# An antibody Fv against a CYTH domain-containing protein

The binder covered a patch of β-strands, the loops next to them and parts of two helices on its target, a CYTH domain-containing protein from Candidatus Peregrinibacteria. This surface mixed basic and polar side chains with hydrophobic ones. All structures and effects described here were computed from models of the interface rather than measured.

Target sequence: MQEKEVKFLEINPSDMIEKLEKLGAQKTFEGEIVAAYFDRQRKLAKRGITLRLRKKGEQVELASKERSKNKHVKICEEDEVTVNDFETMKKILEKLDLTQYRKITKHRISYLLDSVHFEIDQIPTLPPFLEIEAPTIALIRNEAQKLGLRMKDAKAWSTQDVIEYYTKK

Starting antibody Fv: VH: EVKLVESGGGLVKPGGSLKLSCAASGFSDTDDWMSWVRQTADKRLEWVASIQDVDLKLYSGSVKGRFTISRDIARNILYLQMSSLRSEDTAMYYCARGSWEIFGLDYWGQGTLVTVSA VL: DVVVTQTPLSLPVSLGDQASISCRSSQSDPKKSLLQLLEWYLQKPGQSPKLLIYKVSNRYSGVPDRFSGSGSGTDFTLKISRVEAEDLGVYYCFQWQFQTSTFGGGTKLEIK

Modelled complex:
């Protein structure tokens, strides 16, 4: 299933948490996210493939995202598996000549309301931001409005885009 | 055995340039959060710059535009390229490491002295 | 600019006394951040600073339990329940903030 995602920068986390809980959203996660990205001299990137090893609390996930290019929309297919140990999996990838080229760390609080996912994220030393993920843009717009957010401020950005925005200025 | 060793300090005239290096050893993890912190003669500590990985770079307002932090992840070396140096930049420059879990600067080098004087 | 103010600047004590050091941030809104990245360091003469407390209240490995950190928002405190000779030196607080990460001015803990 394809999901739509937007980010809202520089939100107030306490205010957002209060609003989400008042709307009846359920907290599903709080903790550290460590995501390491691997490639072989950008050869996966040239094929539109991203390989990620992510620790989310105590759970470790290995995922690949393959971008399918379409004239009207970019679509990503994701394959994901849980693995037992981050460092062991990292060593396995390194023995396959896959080297870490990026690491992103952030604190995350996750909420779920019906089919809509809300992620309150903060990369240490950067301002916090909100991610809203839903099956349709209409659902995102409806929930953003309830939270007092304006869709004109929404960014179709990756976490890497957020980092670049704050560090290139 | 965790060890941070700074080098590259010295005497330089105002407007000059200098490149500091910090060799890190004894770490099993190449994703450390690395910083430069300086201490002036009056014992004030000043955060200078930090880097995570190779692309999350942060600078204090006093050095932004003049200093560039960078690192060689494979060799575990942290750099600080300093330019347009001023007398106010005179300090002991420490290399320091933090992890994503602690985020405090839990390992520090011995420092390298930079003196900016006519 | 954000200013972090440490008080007192000098804290004379007798060994065995309780000591309390304050750190105040001029700009901090706990509602605006998920993380309070406030740290305490001790620097003894001729040494590099050493981490004592991270994330407001967590003791770093090997730090004695007579050290405790507390606070929130704009006001933070380091307490030493029974001062020992090895605790003497200059204490600094540090706050990570976007573009304005700042050390306090220091507090010298010394024998009266």
């Amino acid at each position: 299933m394809q999901e739509k995602e937007v980010k809202f920068l520089e939100i107030n986390p306490s205010d957002m948490i209060e609003k989400l809980e008042k709307l009846g959203a359920q907290k599903t996660f709080e903790g550290e996210i460590v995501a390491a990205y691997f490639d072989r001299q950008r050869k996966l990137a040239k094929r539109g493939i991203t390989l990620r090893l992510r620790k989310k609390g105590e759970q470790v996930e290995l995922a690949s995202k393959e971008r399918s290019k379409n004239k009207h929309v970019k679509i990503c297919e994701e394959d994901e598996v849980t693995v037992n140990d981050f460092e062991t999996m990292k060593k396995i990838l390194e023995k396959l000549d896959l080297t870490q080229y990026r690491k992103i760390t952030k604190h995350r609080i996750s909420y779920l309301l019906d089919s809509v996912h809300f992620e309150i994220d903060q990369i240490p030393t950067l301002p916090p931001f909100l991610e809203i993920e839903a099956p349709t843009i209409a659902l995102i717009r409806n929930e953003a409005q309830k939270l007092g957010l304006r869709m004109k401020d929404a960014k179709a950005w990756s976490t890497q885009d957020v980092i670049e925005y704050y560090t290139k200025k | 055995e965790v060890k941070l060793v700074e080098s590259g300090g010295g005497l330089v005239k105002p407007g000059g340039s200098l490149k500091l290096s910090c060799a890190a050893s004894g770490f099993s993890d190449t994703d450390d959060w690395m910083s430069w912190v300086r201490q002036t003669a009056d014992k004030r500590l000043e955060w200078v710059a930090s880097i995570q990985d190779v692309d999350l770079k942060l600078y204090s307002g006093s050095v932004k535009g003049r200093f560039t932090i960078s690192r060689d992840i494979a060799r575990n070396i942290l750099y600080l390229q300093m330019s347009s140096l001023r007398s106010e930049d005179t300090a002991m420059y420490y290399c320091a490491r933090g992890s994503w879990e602690i985020f405090g600067l839990d390992y520090w080098g011995q420092g390298t002295l930079v003196t900016v004087s006519a | 600019d954000v200013v972090v103010t440490q008080t007192p600047l000098s804290l004379p004590v007798s060994l065995g006394d309780q000591a309390s050091i304050s750190c105040r941030s001029s700009q901090s809104d706990p509602k605006k951040s998920l993380l309070q990245l406030l740290e305490w360091y001790l620097q003894k003469p001729g040494q590099s600073p050493k981490l004592l407390i991270y994330k407001v209240s967590n003791r770093y490995s090997g730090v004695p339990d007579r050290f405790s950190g507390s606070g929130s928002g704009t006001d933070f405190t380091l307490k030493i329940s029974r001062v020992e000779a090895e605790d003497l030196g200059v204490y600094y607080c540090f706050q990570w903030q976007f573009q304005t990460s700042t050390f306090g001015g220091g507090t010298k803990l010394e024998i009266k």

Residues are numbered sequentially along each chain, without an antibody numbering scheme. At the start, heavy-chain CDR-H1 and CDR-H2 faced target R102, K103 and T105. Light-chain CDR-L1 lay against target H107 and Q122, while CDR-H3 and CDR-L3 met the target loop around T125. Each round mutated the best design so far, called the parent, and was compared with it.

## The heavy-chain loops and the target strands

In round 1, predicted binding appeared enhanced in the presence of heavy-chain W100F. The CDR-H3 tryptophan had rested against target E32, V34 and T105. Phenylalanine gave up E32, kept the other two and added K103 and I104, suggesting that the smaller ring fitted more closely along the strand. Heavy-chain D31 also gained a hydrogen bond to target Q100, while heavy-chain D53 lost its bond to the K103 backbone. This design became the parent.

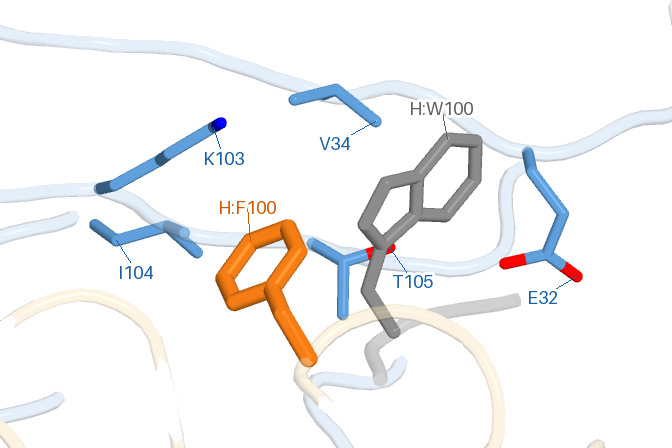
Heavy-chain W100F, with the old side chain in gray, the new one in orange and target E32, V34, K103, I104 and T105 in blue. The close-ups each come from a single predicted structure, whose polar contacts are dashed; the description keeps to bonds found in a majority of the models.

Round 2 introduced heavy-chain Q52D, and the predicted binding outlook was strongly negative. In the parent, this CDR-H2 glutamine hydrogen-bonded to the backbone of target K103. The mutant could not be placed on the target with confidence. Aspartate is shorter, charged and unable to donate a hydrogen bond, any of which might have mattered.

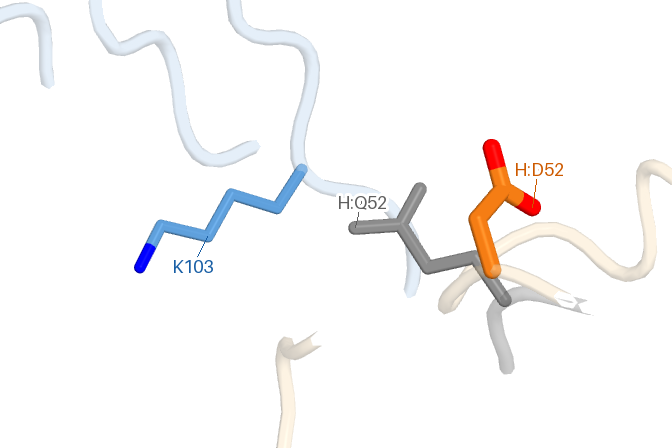
Heavy-chain Q52D beside target K103.

Heavy-chain V54F, in round 3, probably impaired binding, according to the prediction. Neither residue at this CDR-H2 position touched the target consistently, so the contacts did not explain the decline.

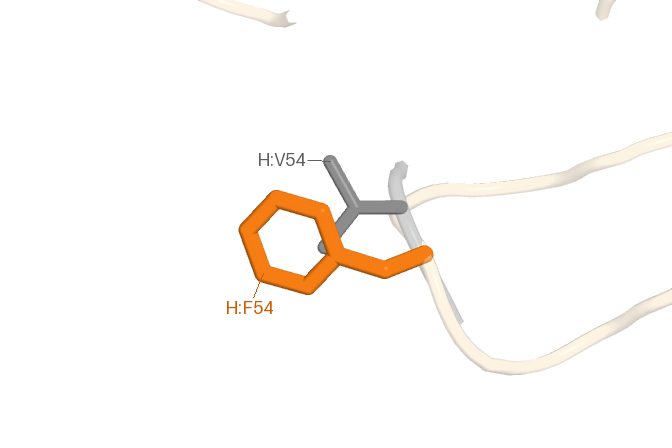
Heavy-chain V54F, with no target residue near enough to be drawn.

## The target loop around T125

With light-chain K32W, W96E and F98K, the round 4 binder was predicted to rank far below the parent. Light-chain K32 in CDR-L1 had only grazed target P13 and P128. In CDR-L3, however, W96 had covered target T125, and F98 had lain against L126, P127 and Y166 while making a backbone hydrogen bond with T125. The mutant gave no reliable binding geometry. Putting charges on this largely nonpolar surface was a plausible cause, though the three mutations were not separated.

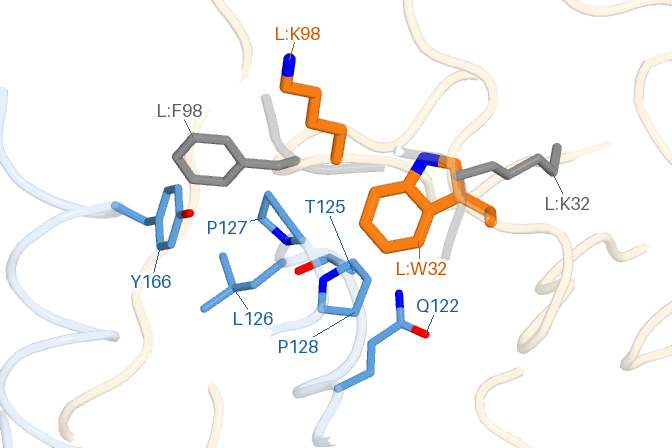
Light-chain K32W and F98K, with target Q122, T125, L126, P127, P128 and Y166.

Computationally, the round 5 binder carrying heavy-chain F103Y bound less favorably than the parent. The CDR-H3 phenylalanine had contacted target P124 and T125, whereas tyrosine kept only P124. Heavy-chain F100 also slipped from target K103 and I104 toward E32. The added hydroxyl may have disturbed the seating of the loop, and new hydrogen bonds from CDR-H2 evidently did not compensate.

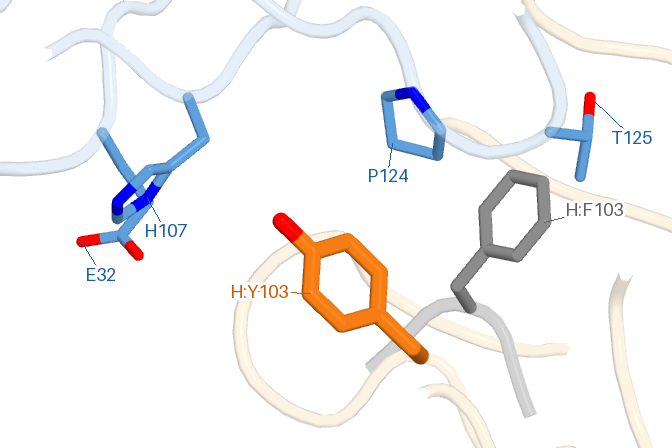
Heavy-chain F103Y, with target E32, H107, P124 and T125.

## The edges of the interface

Tighter binding was computed for heavy-chain D53N in round 6. The CDR-H2 aspartate had lightly touched target Y101 and R102, and asparagine merely brushed Y101, so the contacts offered no clear explanation. Removing a charge from a region already holding heavy-chain D31 and D55 may have helped. The mutation was carried forward.

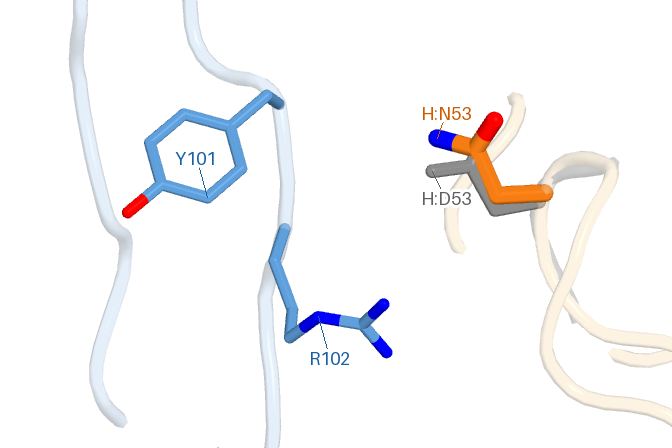
Heavy-chain D53N near target Y101 and R102.

In the presence of light-chain K31G, K32S and Q99R, in round 7, predicted binding appeared enhanced. In CDR-L1, K31 had leaned on target S14 and hydrogen-bonded to it through its own main chain. Glycine made a backbone-to-backbone bond with S14, perhaps helped by its conformational freedom. Light-chain S32 remained peripheral, and R99 in CDR-L3 just reached target K169.

Across the interface, heavy-chain D31 and N53 settled against target R102, and heavy-chain D55 gained a hydrogen bond to target Q160. No single mutation could be credited, and all three passed into the new parent.

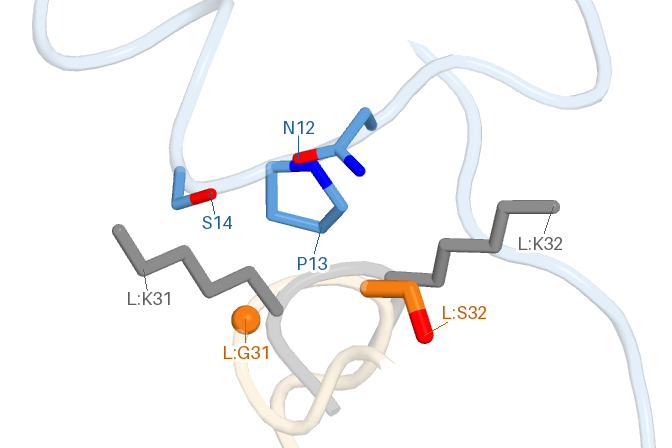
Light-chain K31G and K32S, with target N12, P13 and S14.

## CDR-H2 and CDR-H3 between target R102 and T125

Round 8 combined heavy-chain Q52D, V54F and F103Y, and the predicted outlook for binding was negative. The binder shifted on the target. D52 hydrogen-bonded to target T125, where Q52 had skimmed R102 and K103, and F54 now reached target R102, I104, I123 and I163. Y103 again lacked the T125 contact. Meanwhile, heavy-chain D31 lost its contact with R102 and its bond to the K103 backbone, and heavy-chain N53 lost a bond to the target Y101 backbone. The new packing apparently came at the expense of this polar network.

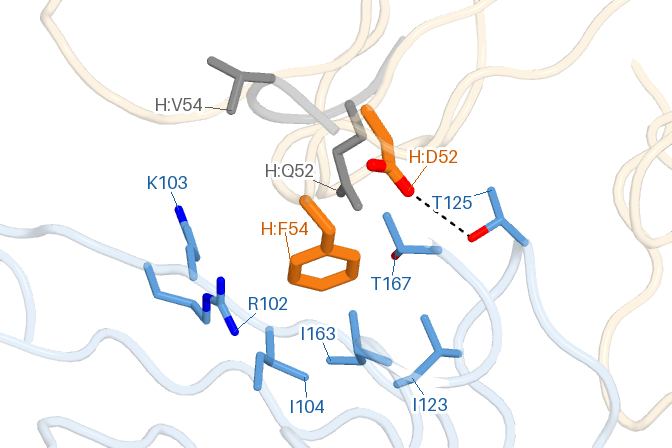
Heavy-chain V54F and Q52D, with the old binder laid onto the new pose, near target R102, K103, I104, I123, T125 and I163.

Round 9 applied heavy-chain F103Y alone to the current parent, and the model indicated that it probably impaired binding. Tyrosine touched target T105 and P124 but not T125. Having lost that contact in every setting tested, it seemed less suited to this spot than the nonpolar phenylalanine.

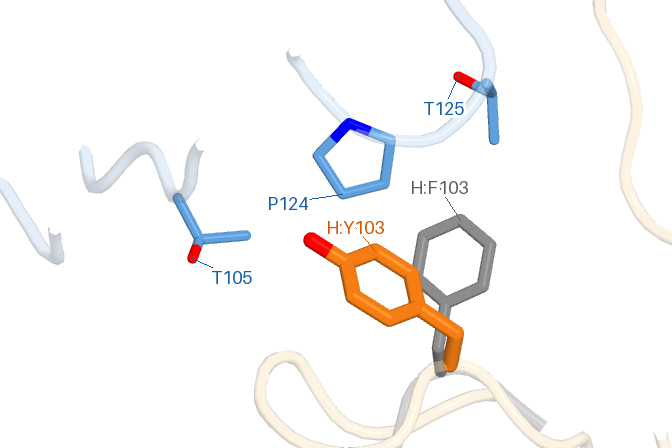
Heavy-chain F103Y, with target T105, P124 and T125.

With heavy-chain Q52D alone, the round 10 binder was expected to rank far below the parent. Q52 had only light contact with target R102 and K103, and aspartate kept no stable contact. Yet the D31 and N53 interactions lost in round 8 disappeared here too. Glutamine may therefore have mattered by positioning its neighbors. Nearby positive charges on the target were not enough to make an acid welcome.

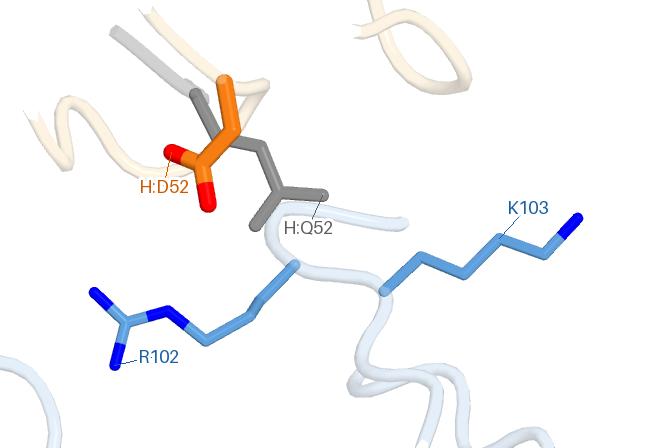
Heavy-chain Q52D beside target R102 and K103.

Computationally, the round 11 binder with heavy-chain L58F compared unfavorably with the parent. The CDR-H2 leucine had sat against target T125, whereas the larger ring lay on L126 and T167. Heavy-chain D55 lost its hydrogen bonds to target Q160 and T167, and heavy-chain N53 left R102, suggesting that the extra bulk displaced the loop.

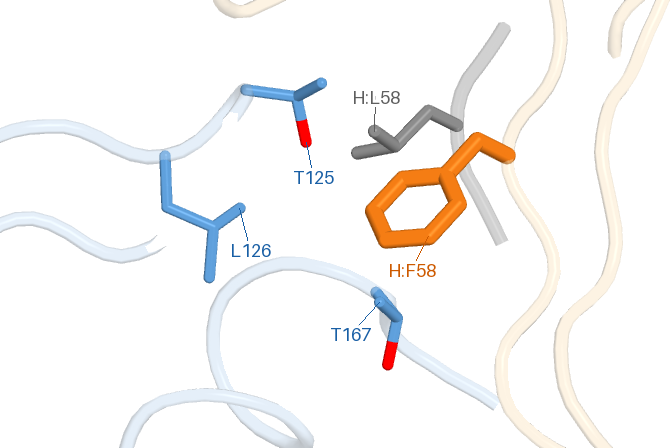
Heavy-chain L58F, with target T125, L126 and T167.

Weaker binding was computed in round 12 for heavy-chain Q52D and V54F together with light-chain Y60F. D52 had no lasting target contact, nor did either residue at light-chain position 60 in CDR-L2. F54 lay against target R102, I104 and I163, but the same D31 and N53 interactions were lost. As in round 8, the decline was smaller than with Q52D alone, so the added ring may have offset part of the cost.

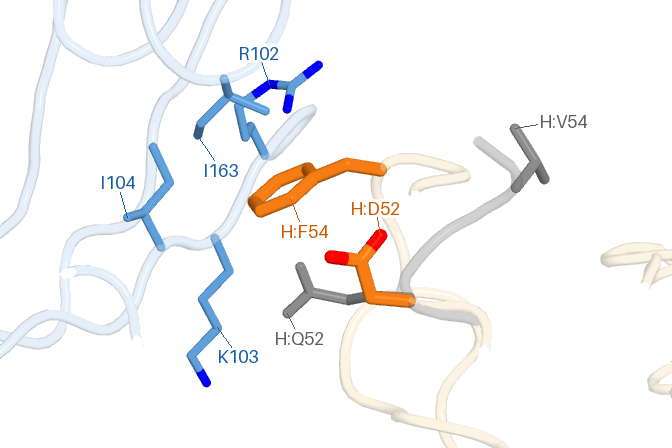
Heavy-chain V54F and Q52D, with the old binder laid onto the new pose, near target R102, K103, I104 and I163.

In the presence of heavy-chain V54F, F103Y and G104A, in round 13, predicted binding appeared greatly diminished. F54 reached only target R102, and Y103 again traded T125 for T105. Heavy-chain N53 lost its hold on target Y101 and R102, and heavy-chain F100 left I104. Neither glycine nor alanine at position 104 engaged the target. The added methyl might have strained CDR-H3, but both accompanying mutations had already been unfavorable on their own.

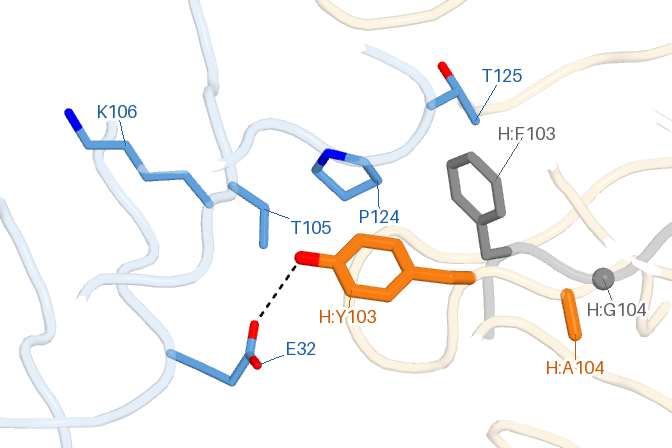
Heavy-chain F103Y and G104A, with target E32, T105, K106, P124 and T125.

Round 14 introduced heavy-chain L58D, whose predicted binding outlook was negative. The short, charged side chain gave up leucine's contact with target T125 and found no replacement. Heavy-chain W33 and light-chain F98 gained interactions with T125, but the D31 and N53 network loosened. Together with round 11, this suggested that position 58 needed a nonpolar side chain of moderate size.

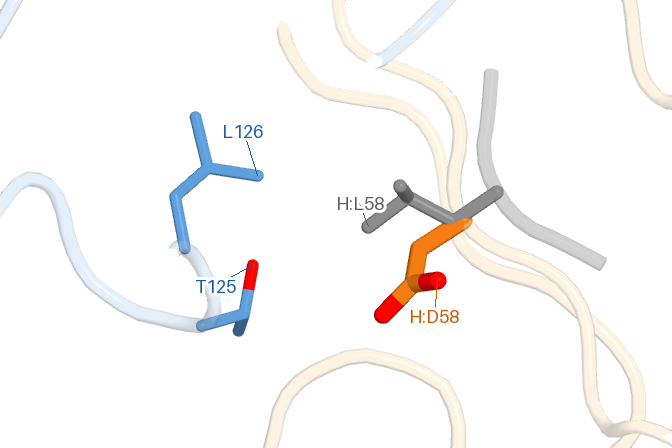
Heavy-chain L58D near target T125 and L126.

Heavy-chain W33Y, D55G and F103I, in round 15, probably impaired binding in the model. D55 had formed a salt bridge with target R102 and hydrogen bonds with Q160 and T167, while glycine only brushed T167. In CDR-H1, Y33 lost the tryptophan's faint contact with target P124 and T125, and I103 kept only P124. The D31 and N53 interactions were lost again. The missing salt bridge was a likely contributor, though it was not tested separately.

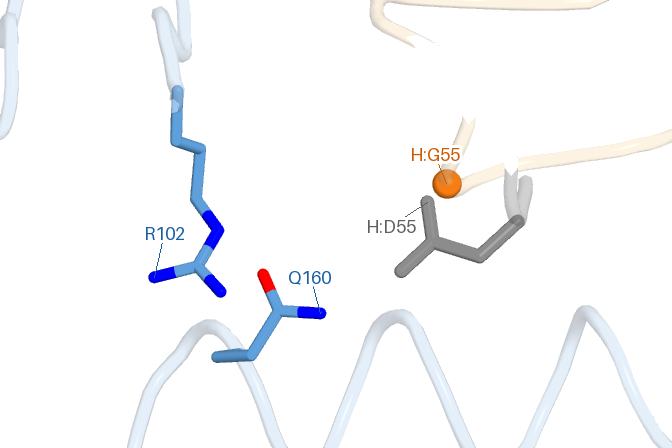
Heavy-chain D55G, with target R102 and Q160.

## CDR-L1 and CDR-H3 near target S14 and T105

With light-chain G31Q, the round 16 binder was predicted to rank below the parent. Glycine's backbone bond with target S14 disappeared, and glutamine only grazed N12 and P13. This single mutation supported a role for glycine, perhaps in letting CDR-L1 approach the start of the target helix.

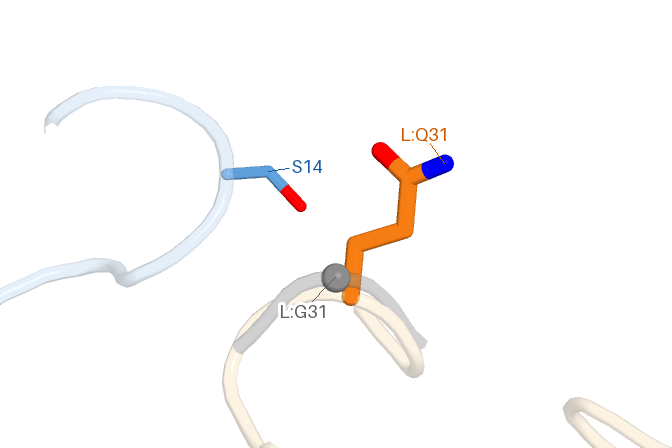
Light-chain G31Q beside target S14.

Computationally, the round 17 binder carrying heavy-chain F100I bound comparably to the parent. Isoleucine kept target K103 and T105, gave up V34 and I104, and added a hydrogen bond from its backbone to T105. An aromatic ring thus seemed dispensable here. With no clear gain, the parent was retained.

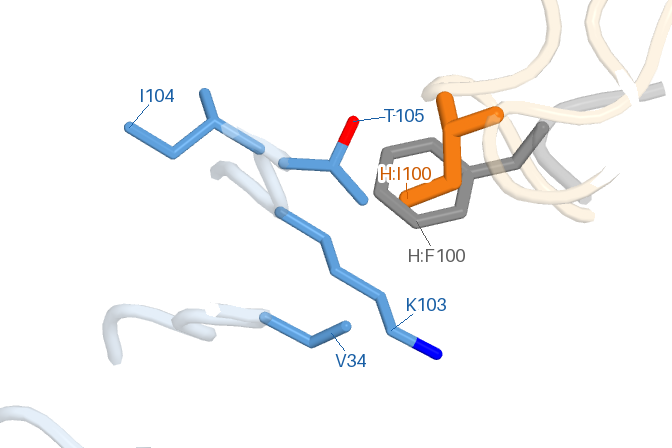
Heavy-chain F100I, with target V34, K103, I104 and T105.

## What the target asked of a binder

The best design was the one from round 7, carrying heavy-chain D53N and W100F and light-chain K31G, K32S and Q99R. Its interface was modelled with confidence, and its predicted binding was far better than that of the starting Fv.

Final sequence: VH: EVKLVESGGGLVKPGGSLKLSCAASGFSDTDDWMSWVRQTADKRLEWVASIQNVDLKLYSGSVKGRFTISRDIARNILYLQMSSLRSEDTAMYYCARGSFEIFGLDYWGQGTLVTVSA VL: DVVVTQTPLSLPVSLGDQASISCRSSQSDPGSSLLQLLEWYLQKPGQSPKLLIYKVSNRYSGVPDRFSGSGSGTDFTLKISRVEAEDLGVYYCFQWQFRTSTFGGGTKLEIK

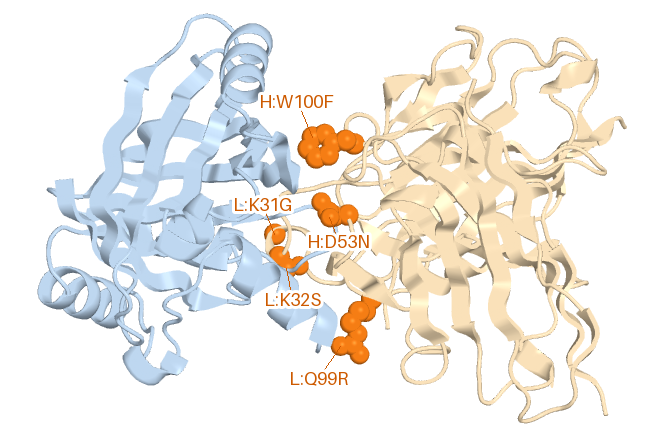
The whole complex, with the target in pale blue, the binder in pale orange and side chains that differ from the start as orange spheres.

Around target Y101 to K103, the predictions favored a precisely arranged polar surface. Heavy-chain D29 and D55 formed salt bridges with K103 and R102, respectively, and heavy-chain D31 and N53 bonded to the target backbone. Heavy-chain positions 52 and 53 did better with neutral amides than with aspartate. Beside them, heavy-chain position 100 preferred a hydrophobic side chain smaller than tryptophan, either phenylalanine or isoleucine.

Along target P124 to P127, the predictions favored nonpolar cover from heavy-chain L58 and F103 and, on less direct evidence, light-chain W96 and F98. Light-chain L34 and L35 lay against the area around target H107 and Q122, although neither was varied. Near target S14, glycine was favored at light-chain position 31.

The changes to avoid, by these predictions, were charges facing the T125 loop, a hydroxyl on heavy-chain F103, phenylalanine at heavy-chain 54 or 58, and above all aspartate at heavy-chain 52.